# Mutating a nanobody against ferrous iron transport protein A

The target was ferrous iron transport protein A: MLKEVTTHTTRIRAISQLHRGDEIEARLSVGPAYDDVVIRRGQVQETAPGIGVVWIMDHASGMRKAINTDECSVWRVA

Starting nanobody, numbered sequentially along the chain: QVQLQESGGGLVQAGGSLRLSCAASGITLSNNIVAWYRQTPGKQRERIAIILPDGTTYYVDSVKGRFTISRDDAKNTMYLQMNSLIPEDTAVYYCNLIDINSPDLRWFWGRGTQVTVSS

All structures and binding effects here are computed estimates that only experiments could confirm.

## 1. Ser102→Thr

With Ser102→Thr in CDR3, the nanobody was predicted to bind more weakly, so the starting design remained the baseline. Ser102 had hydrogen-bonded through its backbone to the target's Arg40, but the variant could not be placed reliably on the target. Threonine's branched side chain may have disfavored the loop shape needed there.

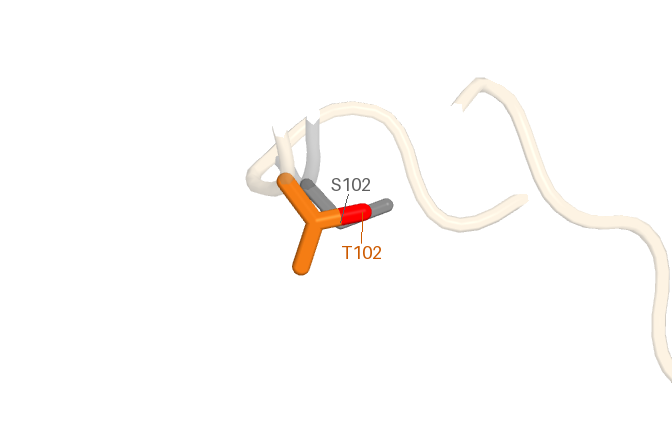
Ser102→Thr, with no target residue near enough to draw; close-ups show old side chains in gray, new ones in orange and target residues in blue. Dashes in these pictures mark polar contacts in a single prediction; the text counts only contacts that most of the models share.

## 2. Leu52→Ile

The CDR2 mutation Leu52→Ile left predicted binding about the same and was not kept. Leucine had rested against the target's Leu2 and Val37, whereas isoleucine only grazed Val37. That hydrophobic contact apparently had some room for variation.

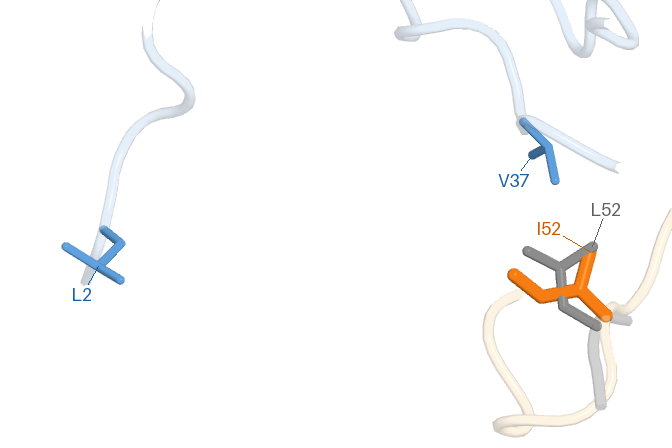
Leu52→Ile beside the target's Leu2 and Val37.

## 3. Ser102→Gly and Pro103→Val

Together, Ser102→Gly and Pro103→Val improved the modelled interface and became the baseline. Both CDR3 positions kept their backbone hydrogen bonds to the target's Arg40, and position 103 still paired backbone to backbone with the target's Ala66. The unchanged contacts did not explain the gain. Adding glycine and removing proline's ring may have let the loop settle more comfortably, but neither mutation was tested alone.

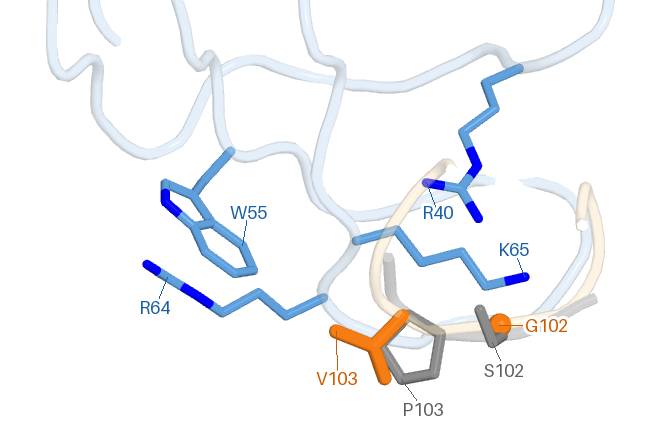
Ser102→Gly and Pro103→Val with the target's Arg40, Trp55, Arg64 and Lys65.

## 4. Asp104→Gly

The variant carrying Asp104→Gly in CDR3 was predicted to bind more tightly and took over as the baseline. Both residues only brushed the target's Arg40 and Ala66, so the contact changes lay elsewhere. The nanobody's Tyr59 and Gly102 gained backbone hydrogen bonds to the target's Tyr34 and Lys65, respectively. Its Leu105 traded contact with the target's Arg40 for Glu71, while its Ile33 and Ile98 eased away from the target's Leu28.

Aspartate had formed no salt bridge despite the nearby arginine. Removing a charge that earned little may have helped the loop reseat.

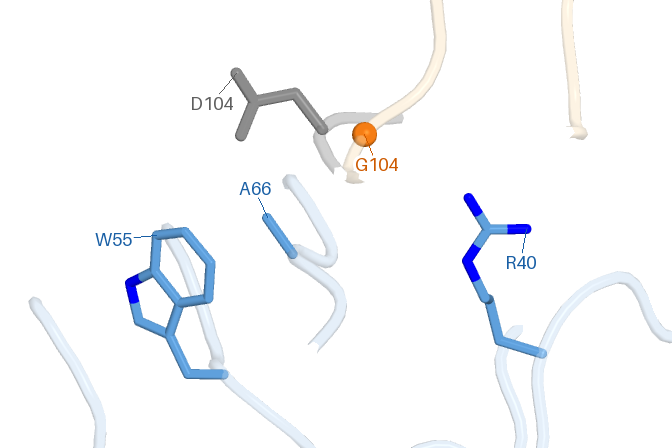
Asp104→Gly with the target's Arg40, Trp55 and Ala66.

## 5. Gly102→Ser and Gly104→Ser

Predicted binding hardly moved with Gly102→Ser and Gly104→Ser, and the baseline stood. Ser102 held the backbone hydrogen bond to the target's Arg40 but lost the one to Lys65. Ser104, like glycine, only skimmed the target's Arg40 and Ala66. This suggested that the CDR3 loop did not strictly need glycine's flexibility at either position.

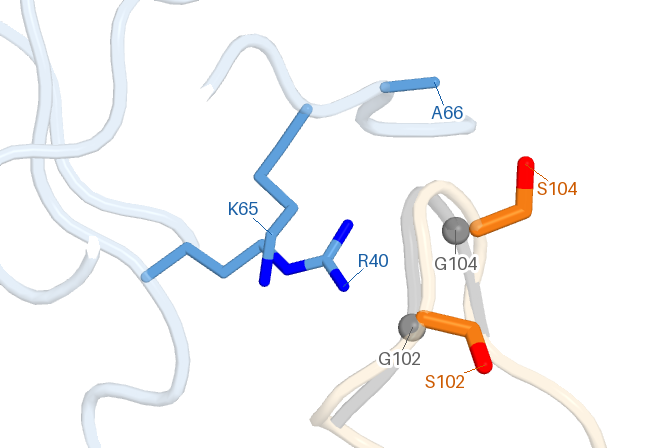
Gly102→Ser and Gly104→Ser near the target's Arg40, Lys65 and Ala66.

## 6. Ile100→Leu

Ile100→Leu in CDR3 made no appreciable difference to the modelled interface and was set aside. Leucine preserved isoleucine's backbone hydrogen bond to the target's Arg40 and added hydrophobic contact with its Leu2 and Ile39. The extra contact brought no clear benefit, and either aliphatic side chain seemed acceptable.

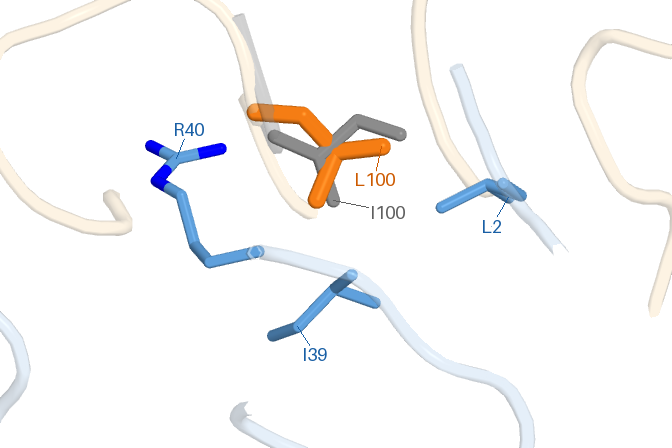
Ile100→Leu among the target's Leu2, Ile39 and Arg40.

## 7. Tyr58→Phe and Gly104→Glu

The modelled interface deteriorated with Tyr58→Phe in CDR2 and Gly104→Glu in CDR3, so neither was kept. Phe58 lay against the target's Val30 and Tyr34 just as tyrosine had. Glu104 stayed at the fringe of the target's Arg40 and Ala66, and the nanobody's Asn101 and Gly102 lost their backbone hydrogen bonds to the target's Lys65. Given the earlier gain from removing aspartate, an acid at 104 was the likelier cause, though the pairing left that unproven.

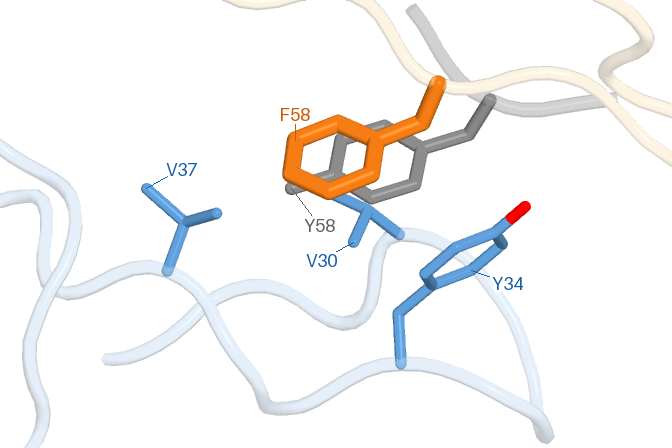
Tyr58→Phe with the target's Val30, Tyr34 and Val37.

## 8. Asn31→Gly

Asn31→Gly in CDR1 was predicted to bind about as well as the baseline, which was retained. Neither residue made lasting contact with the target, so removing the side chain probably left the interface undisturbed.

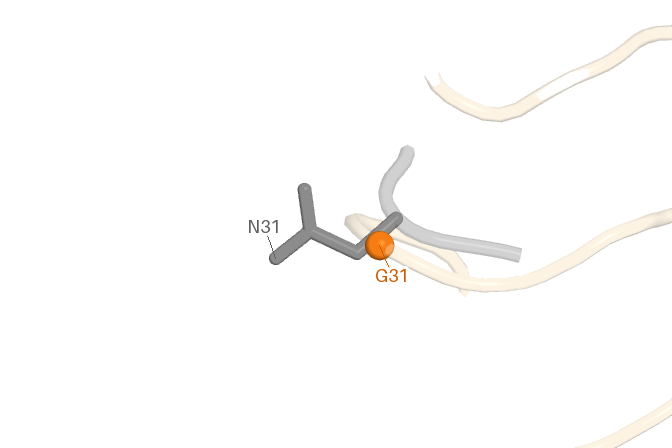
Asn31→Gly, with no target residue close enough to be shown.

## 9. Leu105→Tyr

After Leu105→Tyr in CDR3, the nanobody was predicted to bind much more weakly, and the mutation was dropped. Leucine had nestled against the target's Ile39 and Glu71, while the variant had no dependable modelled position on the target. A longer, rigid ring with a polar tip probably fitted poorly where a compact aliphatic group had sat.

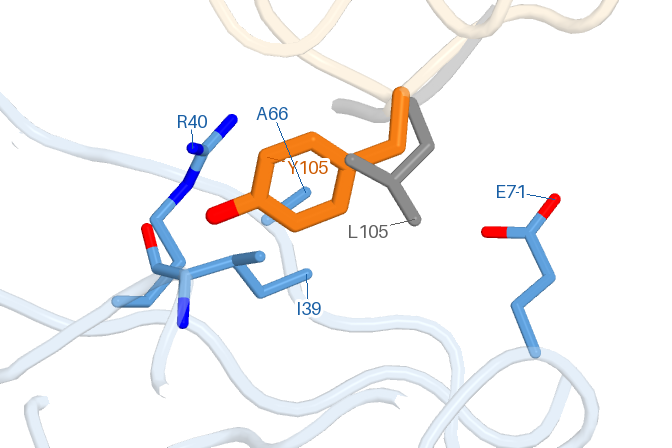
Leu105→Tyr laid onto the earlier design's pose, with the target's Ile39, Arg40, Ala66 and Glu71.

## 10. Tyr59→Ala

The modelled interface was essentially unchanged by Tyr59→Ala in CDR2, and the baseline stayed. Alanine made the same backbone hydrogen bond to the target's Tyr34 as tyrosine had. Because that bond came from the main chain, the aromatic ring appeared dispensable.

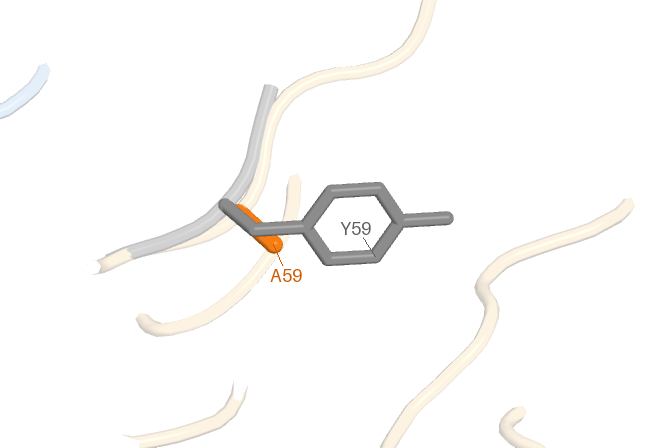
Tyr59→Ala with the old binder laid onto the new pose and no target residue near enough to draw.

## 11. Pro53→Val and Leu105→Lys

Combining Pro53→Val in CDR2 with Leu105→Lys in CDR3 made the modelled interface deteriorate sharply, and both were discarded. No trustworthy binding arrangement emerged. Pro53 had lacked a steady target contact in the baseline, whereas Leu105 had leaned on the target's Ile39 and Glu71. Lysine might have paired with that glutamate, but it also brought a charge beside hydrophobic Ile39. Losing leucine was the more plausible cause, although losing proline could have altered CDR2 too.

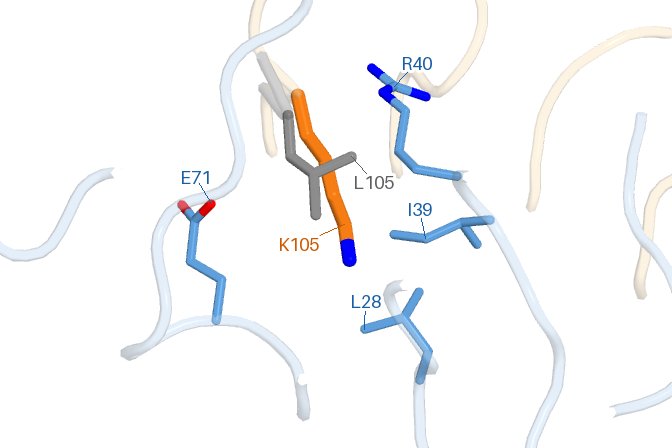
Leu105→Lys laid onto the earlier design's pose, with the target's Leu28, Ile39, Arg40 and Glu71.

## 12. Tyr58→Phe, Gly102→Glu and Leu105→Ala

A variant with Tyr58→Phe, Gly102→Glu and Leu105→Ala was predicted to bind far more weakly and was not carried forward. Its placement was too uncertain to read contacts from. In the baseline, Tyr58 had touched the target's Val30 and Tyr34, and Gly102 had hydrogen-bonded to its Arg40 and Lys65. Glutamate may have crowded that stretch of CDR3, and alanine may have been too short to cover the target's Ile39 as leucine had. The effects could not be separated.

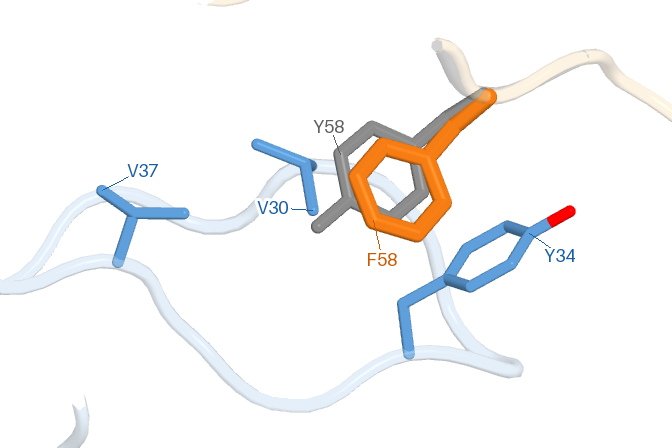
Tyr58→Phe laid onto the earlier design's pose, with the target's Val30, Tyr34 and Val37.

## 13. Ile98→Val and Ile100→Trp

With Ile98→Val and Ile100→Trp in CDR3, the modelled interface deteriorated severely, leaving the baseline in place. Ile98 had made only glancing contact with the target's Leu28, and Ile100 had supplied a backbone hydrogen bond to its Arg40. The variant yielded no convincing complex. Tryptophan may have been too bulky for a site that accepted isoleucine and leucine, though valine could have contributed.

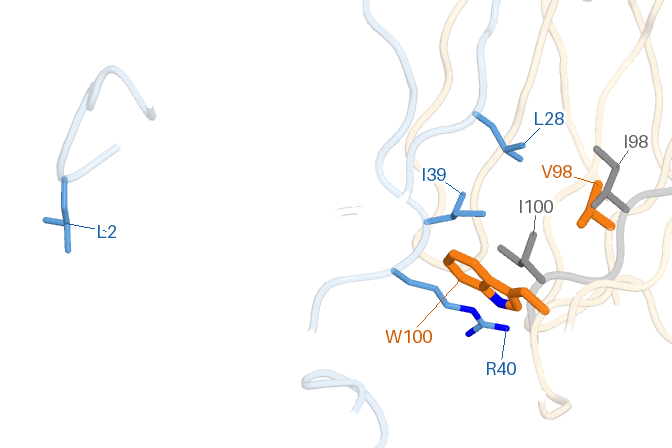
Ile98→Val and Ile100→Trp with the target's Leu2, Leu28, Ile39 and Arg40.

## 14. Ile50→Phe and Gly104→Ala

Ile50→Phe in CDR2 and Gly104→Ala in CDR3 left predicted binding roughly level and were not adopted. Phe50 met the target's Val30 as isoleucine had, so the larger ring found no new partner. Ala104 remained in only faint contact with the target's Arg40 and Ala66, consistent with small neutral residues being interchangeable there.

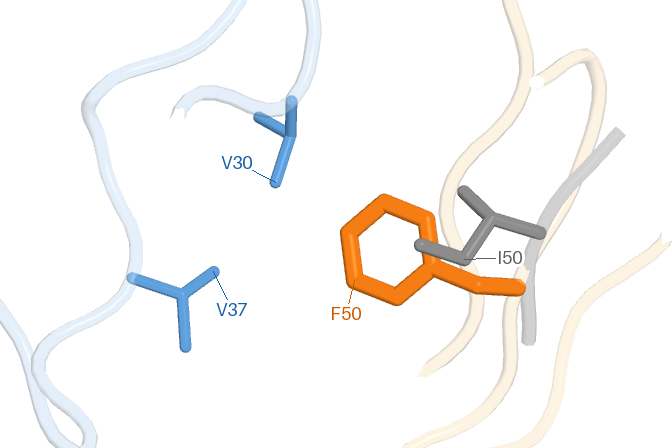
Ile50→Phe beside the target's Val30 and Val37.

## 15. Tyr59→Met, Ile100→Ala and Gly102→Leu

The combination of Tyr59→Met, Ile100→Ala and Gly102→Leu was predicted to bind more weakly, and the baseline held. Met59 lost the backbone hydrogen bond to the target's Tyr34 and only grazed its Val30. Ala100 and Leu102 both kept backbone bonds to the target's Arg40, but bonding to its Lys65 shifted from positions 101 and 102 to 100.

The nanobody's Ile33, Ile50 and Val60 gained contact with the target's Ile39, Val37 and Val30, respectively, while its Tyr58 left the target's Tyr34 and its Val103 left Trp55. These scattered changes suggested a shifted fit that could not be pinned on one mutation.

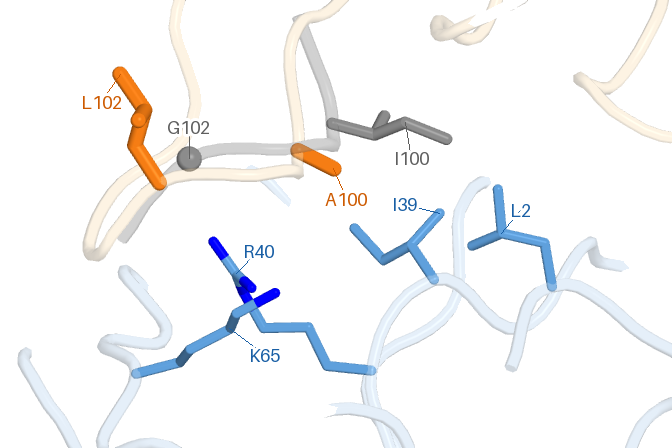
Ile100→Ala and Gly102→Leu with the target's Leu2, Ile39, Arg40 and Lys65.

## 16. Tyr58→Phe, Val103→Glu and Gly104→Phe

The variant with Tyr58→Phe, Val103→Glu and Gly104→Phe was predicted to bind more tightly and became the baseline. Phe58 added the target's Val37 to its contacts with Val30 and Tyr34. Val103 had rested on the target's Trp55, whereas Glu103 hydrogen-bonded to it and formed a salt bridge with the target's Arg64. Glu103 also kept the backbone pairing with Ala66 and regained a backbone bond to Arg40.

Phe104 lay against the target's Trp55 and Ala66, where glycine had made little contact. The nanobody's Trp107 regained a hydrogen bond to the target's Glu71, while its Gly102 lost the one to Lys65. An acid with a positive partner, next to a ring covering nonpolar surface, plausibly explained the gain, but no mutation was isolated.

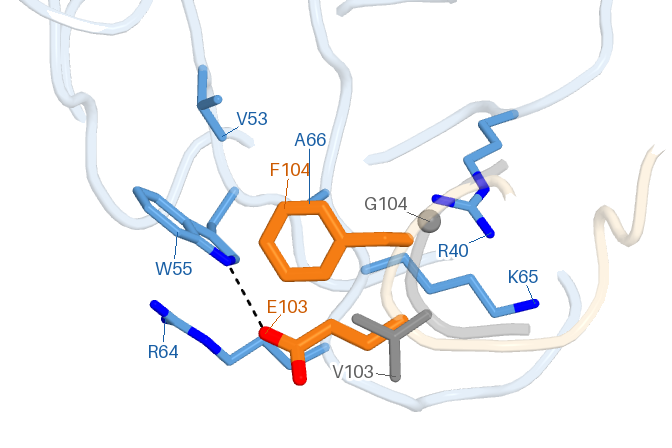
Val103→Glu and Gly104→Phe with the target's Arg40, Val53, Trp55, Arg64, Lys65 and Ala66.

## What the target wants from a binder

Variant 16 was the best overall, carrying Tyr58→Phe, Ser102→Gly, Pro103→Glu and Asp104→Phe relative to the start. It was predicted to bind far more tightly than the starting nanobody, with moderate confidence in the modelled interface.

Final sequence: QVQLQESGGGLVQAGGSLRLSCAASGITLSNNIVAWYRQTPGKQRERIAIILPDGTTFYVDSVKGRFTISRDDAKNTMYLQMNSLIPEDTAVYYCNLIDINGEFLRWFWGRGTQVTVSS

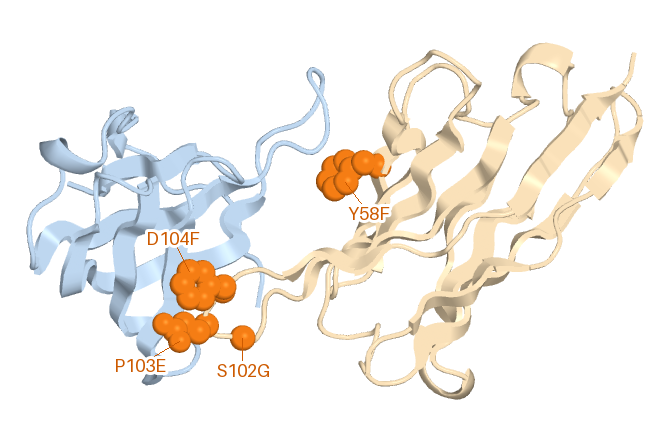
The final complex, with the target in pale blue, the nanobody in pale orange and side chains that differ from the start as orange spheres.

The predictions favored a CDR3 whose backbone at 100–103 hydrogen-bonded to the target's Arg40, Lys65 and Ala66. Isoleucine or leucine suited position 100, and glycine or serine suited 102. The best design paired Glu103, facing the target's Arg64 and Trp55, with Phe104 against Trp55 and Ala66. Leu105 covered the target's Ile39, and Trp107 hydrogen-bonded to its Glu71.

Outside CDR3, the models favored hydrophobic residues at 33, 50, 52, 53 and 58 against the target's Leu2, Val30, Tyr34 and Val37. The nanobody's framework residues Arg47 and Lys64, never varied, hydrogen-bonded to the target's Ser29 backbone and Tyr34, respectively. Positions 31 and 59 tolerated losing most or all of their side chains.

The predictions argued against replacing Leu105, placing an acid at 104, using anything larger than serine at 102, or putting tryptophan at 100. Of these, only Tyr105, Asp104 and Thr102 were assessed through single mutations, so the other cautions were less certain.